# Substitutions in a Minibinder Against Ribonuclease H

The target is bacterial ribonuclease H: MSQPAGADEPDQKRVELFTDGACSGNPGPGGWGVVLRYGDHERELHGGERATTNNKMELTAVIEGLAALTRPMPHVRVFSDSTYVLKGISEWMKGWKRNGWKTSAKQPVKNAELWQRLDAEVQRHGEVEWNWVKGHSGHPENERADKLACKGRDESRS

The starting design is a 90-residue minibinder: PPLSPESERLLRAFEAALRAERRLEAIDAFYDLLDRDPGAAPRVMEALARYGDPFLRRHGTVFEEAIDDLDDPAVAAEVKRYVRELRARQ

Folding the sequences together gives this model.
Amino acid sequence: MSQPAGADEPDQKRVELFTDGACSGNPGPGGWGVVLRYGDHERELHGGERATTNNKMELTAVIEGLAALTRPMPHVRVFSDSTYVLKGISEWMKGWKRNGWKTSAKQPVKNAELWQRLDAEVQRHGEVEWNWVKGHSGHPENERADKLACKGRDESRS
Amino acid sequence: PPLSPESERLLRAFEAALRAERRLEAIDAFYDLLDRDPGAAPRVMEALARYGDPFLRRHGTVFEEAIDDLDDPAVAAEVKRYVRELRARQ
């Protein structure tokens, strides 16, 4: 017979991805940062791009965080302060996928390639839970992700 | 000079979406128009002044962020300054 739930089972350990993007100018140097947590393990990731936008860096942070998970995970929690990312996930992507990633004018939706990459990464995992955090509200992990994004941005200036 | 027929159609779609407060449709038409025809920016700003107040009250922050994704950075800067001015009057 099965053991009682929760007794000796690991607490269905969830991957937590804390993500942020940063950008100076439009277009301008930008960066993205991720704090990846799984049990007692943490990784920090960052990168940058010389000429980009904040929305592109917010998307890239989530994409790169998910891509860093080299095998499918049953549950991933993503934390972001980007209303653009969360609105895209919750409201826009179903229509975009149905319409072949085109606007009503039959042109590619803005950032379609990044959104397609995000969708592909999400589909690799069992459940991806989306958690909005208020920017600059004292969430330590998101503050770390912000510093990483700023680091990537600053490295892209040179 | 007058907008091309395609630009005029996109402008009308933008105006309709502003009046209906349909966020995604307005943003898509905005990109479709200004990435293809940066010279339409005065007409877009006029449409925002005329029809955009309820839309900007509800969606202004998301819209300002969307402006940054325009292909032409000079047009983005001009439109963003104007939108900020409109929102300051609210």

The binder's second helix lies against the target's Lys87, Glu91 and Trp92, Trp96, and a loop bearing Thr103, Gln107 and Lys110. Its third helix and the residues just beyond meet the target's Asn26, Pro27, Thr53, Asn55, Lys110 and Asn111.

All structures and binding effects here are inferred by computation, not observed. Each mutant is compared with its parent, the best design so far, and every substitution is in the binder.

## Arg23Lys and Arg36Val

Does Arg23Lys with Arg36Val improve binding? No, the prediction is a regression.

Both positions lie in helix 2. Arg23 forms a salt bridge with the target's Glu91 and rests against Trp92 and the like-charged Lys87, while Arg36 touches Gln107. Lysine keeps the charge with less reach, and valine is short and less suited to a helix. The mutant cannot be placed reliably, and we cannot separate the two effects.

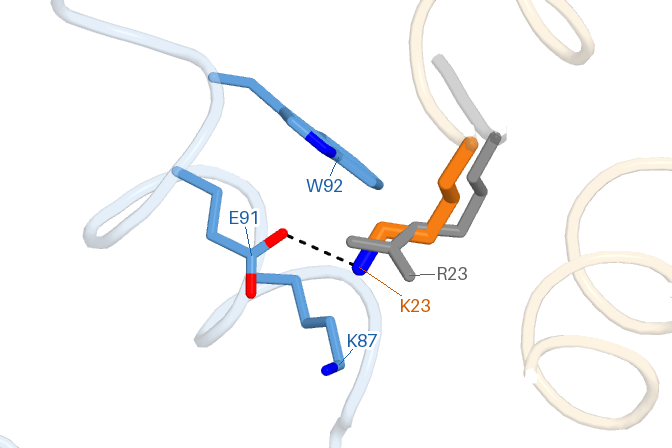
Arg23Lys near the target's Lys87, Glu91 and Trp92, with the old side chain gray, the new one orange and target residues blue. Each close-up shows one of several predicted models, with close polar atoms joined by dashes; the text follows the consensus of the predictions, so the two can differ.

## Leu24Ile

Suppose Leu24Ile were present. Would the binder be poorer? Yes, it is predicted to be.

Leu24, in helix 2, nestles against the target's Trp92 and Trp96. Isoleucine is equally hydrophobic but branches nearer the backbone. No dependable pose emerges, though the result suggests that shape matters beside these rings.

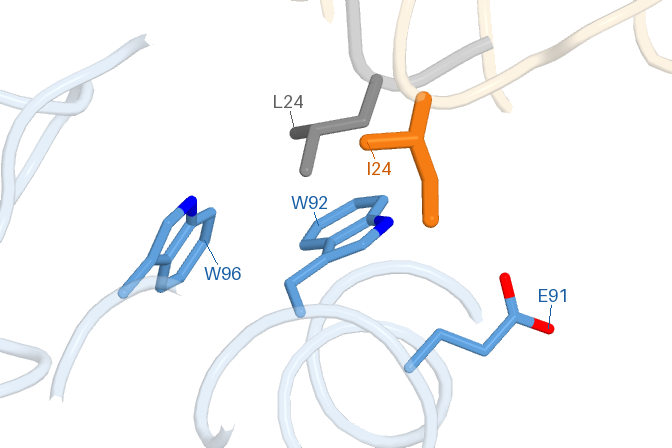
Leu24Ile beside the target's Glu91, Trp92 and Trp96.

## Asp68Met

Should we consider Asp68Met a downgrade from the parent? Yes, a computed downgrade.

Asp68, in helix 3, lies against the target's Asn26 and hydrogen-bonds to it. Methionine is a poor partner for an amide, which may be why the modelled complex becomes uncertain.

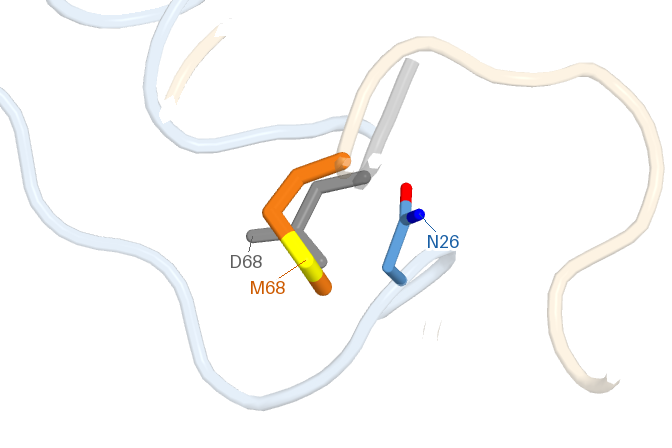
Asp68Met beside the target's Asn26.

## Glu65Arg

Is Glu65Arg better, worse or the same for binding? Better, by prediction.

Glu65, in helix 3, makes a backbone hydrogen bond with the target's Asn55. Arginine keeps it and also settles against Asn54. Its length may help, as may placing a positive charge near the target's Glu58. This mutant becomes the parent.

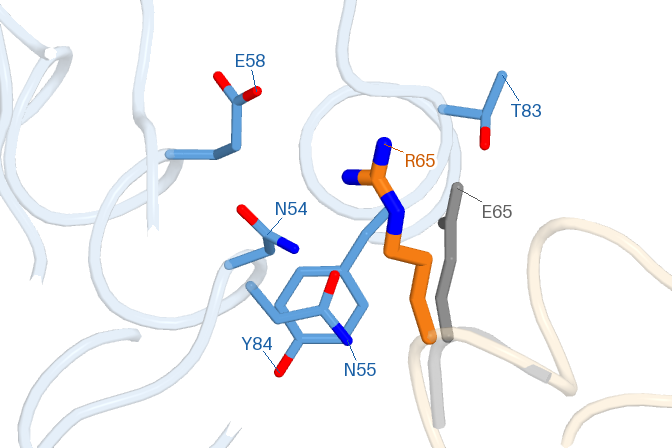
Glu65Arg with the target's Asn54, Asn55, Glu58, Thr83 and Tyr84.

## Leu10Lys and Asp69Val

Does Leu10Lys with Asp69Val make a tighter or a looser binder? The expected binding is far looser.

Leu10, in helix 1, only grazes the target's Ala105 and Gln107. Asp69, in helix 3, hydrogen-bonds to Thr53, Asn55 and Asn111, and meets Lys110 through packing and a backbone hydrogen bond. Valine has no polar group for that network, making it the likelier cause, but the substitutions come together and leave no trustworthy pose.

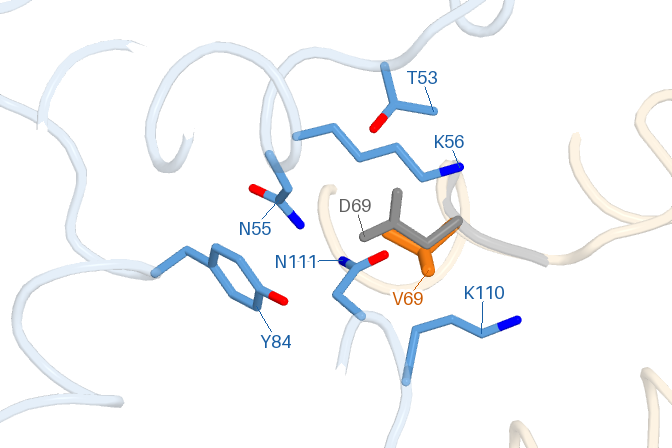
Asp69Val, laid onto the parent's pose, among the target's Thr53, Asn55, Lys56, Tyr84, Lys110 and Asn111.

## Asp35Asn

Is Asp35Asn an improvement? No, it is a large predicted regression.

Asp35, in helix 2, forms a salt bridge with the target's Lys110. Asparagine has nearly the same shape but is neutral, and the binder no longer docks convincingly. The charge itself seems to matter.

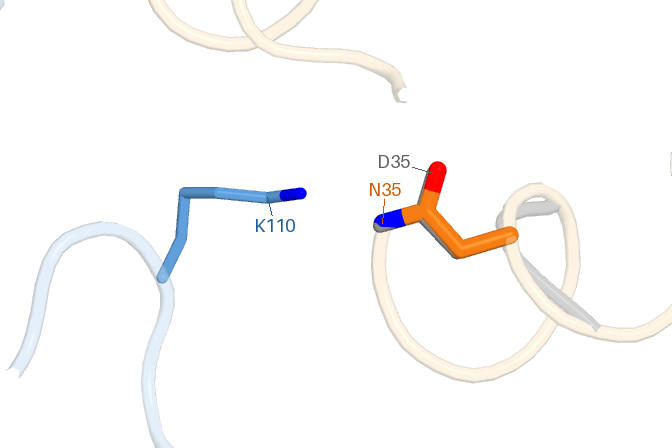
Asp35Asn, laid onto the parent's pose, near the target's Lys110.

## Arg23Ala and Thr61Ser

Suppose we introduce Arg23Ala and Thr61Ser. Would binding suffer? No, it is predicted to improve.

Alanine gives up arginine's salt bridge to the target's Glu91 and its packing on Lys87 and Trp92, and makes no lasting contact of its own. Position 61, in helix 3, has no consistent target contact before or after. Removing a positive charge beside Lys87 could help, and the earlier lysine would have kept that repulsion, but neither substitution is tested alone. Both pass into the new parent.

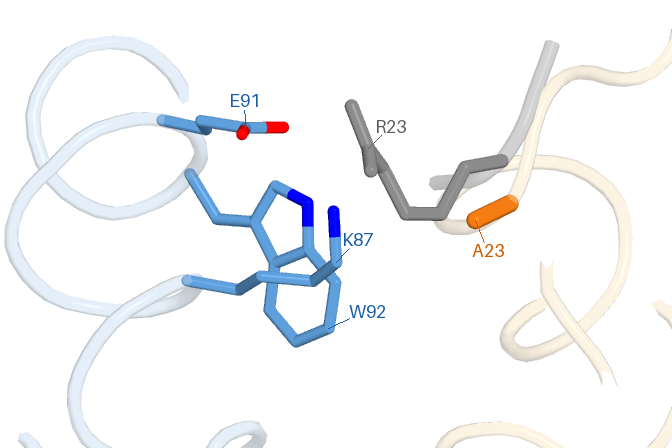
Arg23Ala near the target's Lys87, Glu91 and Trp92.

## Asp28Pro

Does Asp28Pro count as a downgrade? Yes, the computed drop is large.

Asp28, in helix 2, sits against the target's Thr103. Proline lacks the backbone NH that a helix uses for hydrogen bonding, so it may distort this face as well as change the contact. The binder's placement becomes unclear.

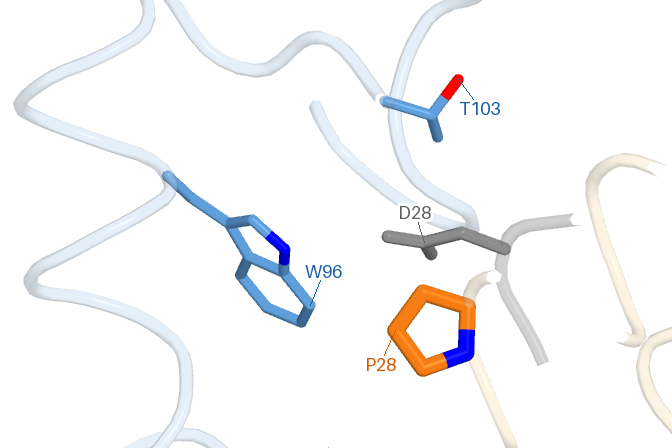
Asp28Pro near the target's Trp96 and Thr103.

## Asp28His

Is Asp28His better, worse or the same? Far worse, the prediction says.

Histidine is compatible with a helix, yet it too leaves no reliable pose, so helix distortion cannot be the whole story here. The spot beside the target's Thr103 may prefer a small, acidic side chain.

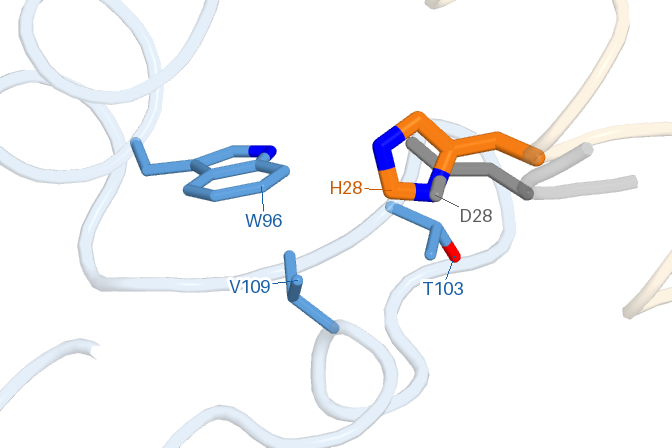
Asp28His near the target's Trp96, Thr103 and Val109.

## Asp71Gln

Is Asp71Gln tighter or looser than the parent? It is modelled as much looser.

Asp71, in the loop after helix 3, also forms a salt bridge with the target's Lys110. Glutamine is longer and neutral, and the complex is left unresolved. As at position 35, polarity alone appears unable to replace charge.

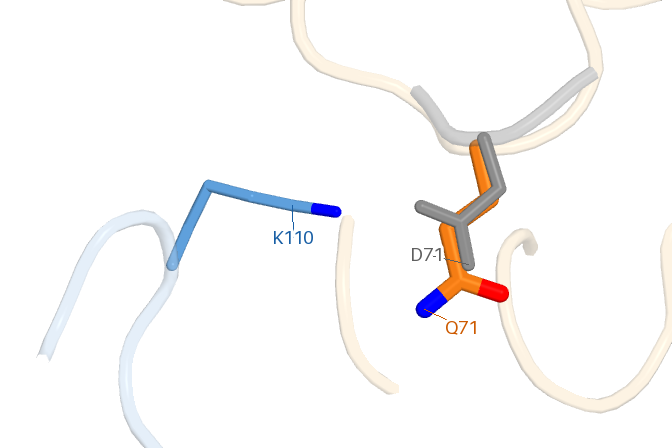
Asp71Gln near the target's Lys110.

## Tyr31Gly

Does Tyr31Gly improve on the parent? No, a steep regression is predicted.

Tyr31, in helix 2, lies along the target's Lys110, and an aromatic ring suits a lysine's long carbon chain. Glycine removes that surface and tends to loosen helices. Either effect could explain the lack of a credible pose.

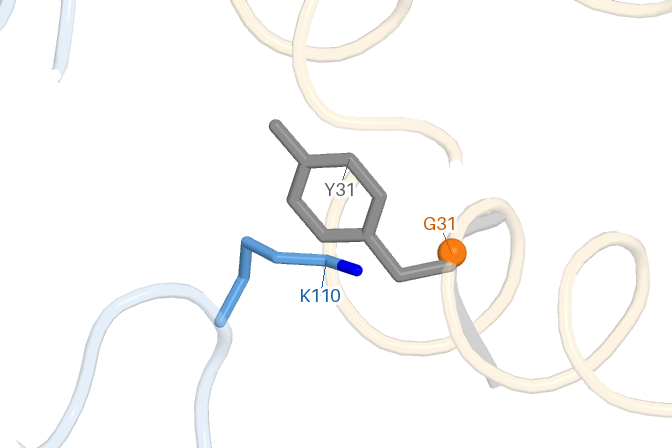
Tyr31Gly, laid onto the parent's pose, beside the target's Lys110.

## Tyr31Glu

Suppose Tyr31Glu were present instead. Would the binder be poorer? Yes, far poorer by prediction.

Glutamate suits a helix and could in principle pair with the target's Lys110, but no firm arrangement is found. With Asp35 and Asp71 already there, this position probably needs packing surface more than another acid.

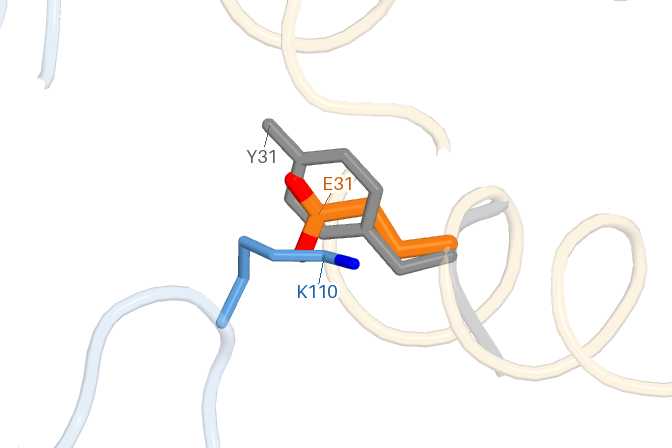
Tyr31Glu, laid onto the parent's pose, beside the target's Lys110.

## Tyr31Arg

Should we call Tyr31Arg a downgrade? Yes, a large one is expected.

Arginine restores bulk but brings a positive charge next to the target's Lys110, and the docking is again uncertain. Since glycine, glutamate and arginine all fare badly, the simplest inference is that the ring matters.

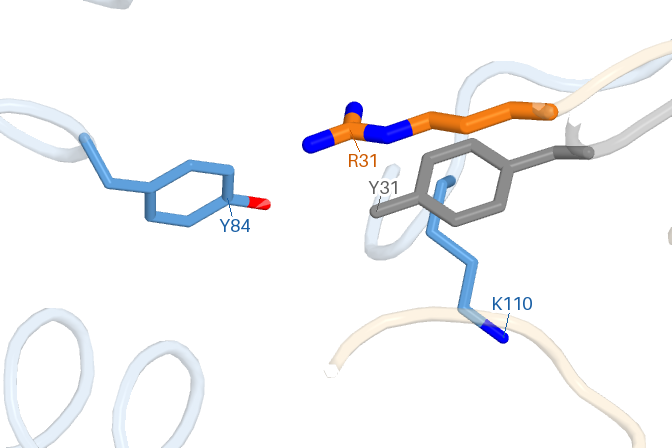
Tyr31Arg near the target's Tyr84 and Lys110.

## Asp69Gln and Pro73Leu

Is Asp69Gln with Pro73Leu better, worse or the same? It is computed to be far worse.

Glutamine can hydrogen-bond, but it is neutral and may overshoot Asp69's partners on the target, Thr53, Asn55 and Asn111. Leucine replaces the compact Pro73 of helix 4, which rests on the target's Pro27. The pose is undetermined, and either substitution could be responsible.

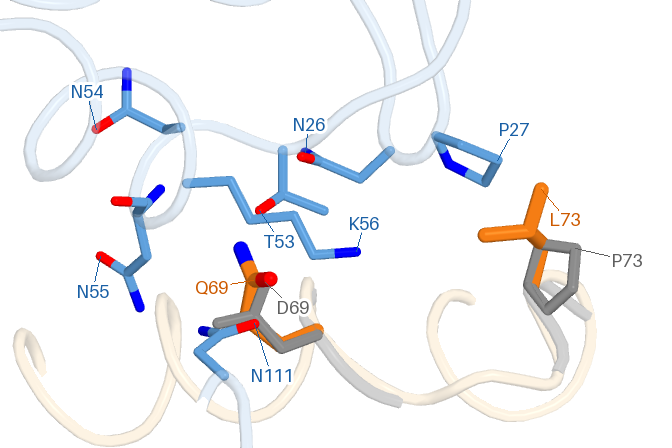
Asp69Gln and Pro73Leu, laid onto the parent's pose, with the target's Asn26, Pro27, Thr53, Asn54, Asn55, Lys56 and Asn111.

## Asp35Leu

Does Asp35Leu bind more tightly or more loosely? Far more loosely, by prediction.

Leucine favors helices but cannot keep the salt bridge to the target's Lys110, and no convincing complex forms in the model. Leucine and asparagine both lack the negative charge, which strengthens the case for it.

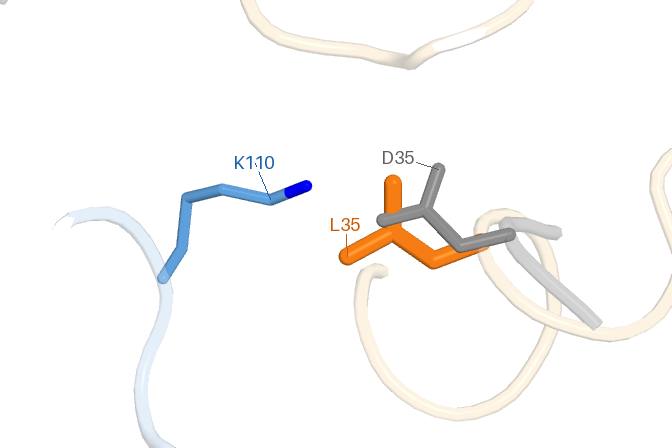
Asp35Leu, laid onto the parent's pose, near the target's Lys110.

## Leu24Ala

Is Leu24Ala an improvement? No, it is a predicted regression.

Alanine still touches the target's Trp92 but no longer reaches Trp96, and the binder's Asp69 loses its packing against Thr53. Together with the isoleucine result, this suggests that both the reach and the shape of leucine count.

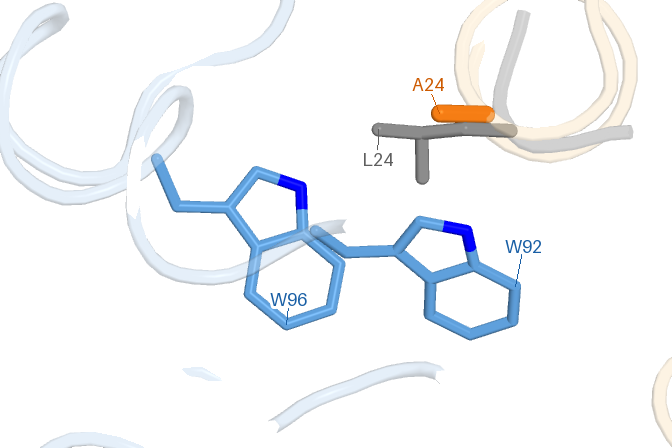
Leu24Ala beside the target's Trp92 and Trp96.

## Pro73Phe

Suppose we make Pro73Phe. Would the binder become poorer? Yes, the predicted loss is large.

Pro73 fits against the target's Pro27. Phenylalanine could crowd that loop, or losing proline's rigidity could unsettle the start of helix 4. Without a dependable pose, we cannot say which.

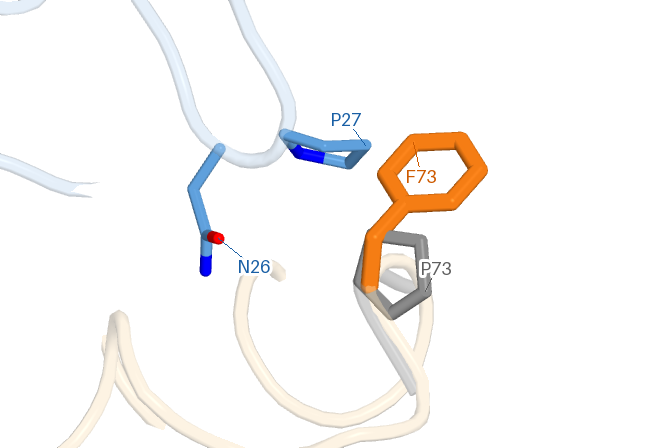
Pro73Phe near the target's Asn26 and Pro27.

## Ala66Phe

Would Ala66Phe be a downgrade? No, it is a large predicted upgrade.

Ala66, in helix 3, only brushes the target's Asn55. Phenylalanine reaches Tyr84, Trp92 and Trp96, and burying its ring among these aromatics plausibly drives the gain.

The whole binder shifts. Its Ala23 and His59 now touch Trp92, and Leu24 trades Trp96 for Gly95. Asp32 leaves the target's Gln107, and Arg65 leaves Asn54. We keep this substitution.

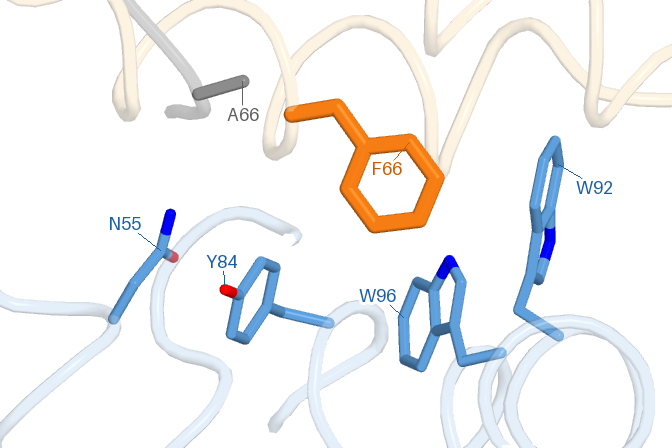
Ala66Phe with the target's Asn55, Tyr84, Trp92 and Trp96.

## The resulting design

The best design carries Arg23Ala, Thr61Ser, Glu65Arg and Ala66Phe: PPLSPESERLLRAFEAALRAERALEAIDAFYDLLDRDPGAAPRVMEALARYGDPFLRRHGSVFERFIDDLDDPAVAAEVKRYVRELRARQ

It is predicted to bind far better than the starting design, and its interface is modelled with confidence.

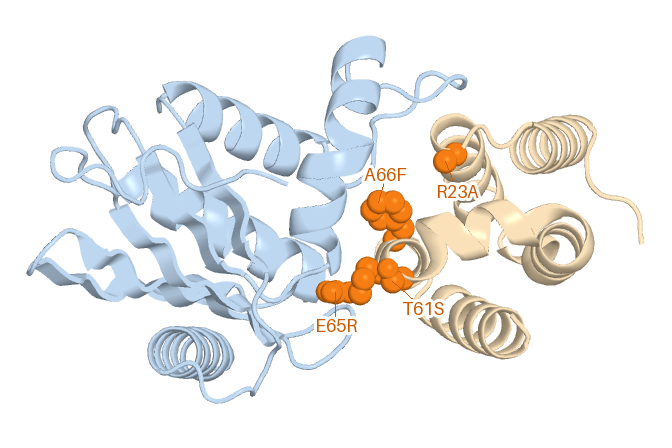
The final complex, with the target pale blue, the binder pale orange and the side chains that differ from the start as orange spheres.

## What does this target want from a binder?

The predictions favor hydrophobic packing on the target's aromatic patch. The binder's Phe66 meets Tyr84, Trp92 and Trp96, while Ala23, Leu24, Ile27, His59 and Val62 also gather around Trp92. Leucine is preferred at position 24 over isoleucine or alanine.

Around the target's Lys110, they favor aspartates at binder positions 35 and 71 and a tyrosine ring at 31. Beside Thr103, aspartate at 28 is preferred to proline or histidine.

Along helix 3, they favor arginine at 65, which in the final model forms a salt bridge with the target's Glu58, hydrogen-bonds to Asn55 and lies against Tyr84. Asp68 suits the target's Asn26, and compact Pro73 suits the same loop. Asp69, finally hydrogen-bonded to Asn55, Tyr84 and Asn111, also looks worth keeping, although it is only ever replaced alongside another substitution.

The predictions argue against neutralizing the acids around Lys110, removing the ring at 31, or putting a bulky side chain at 73. Large hydrophobic groups are favored where the target offers aromatic rings to receive them, and disfavored where they displace a salt bridge or hydrogen bond.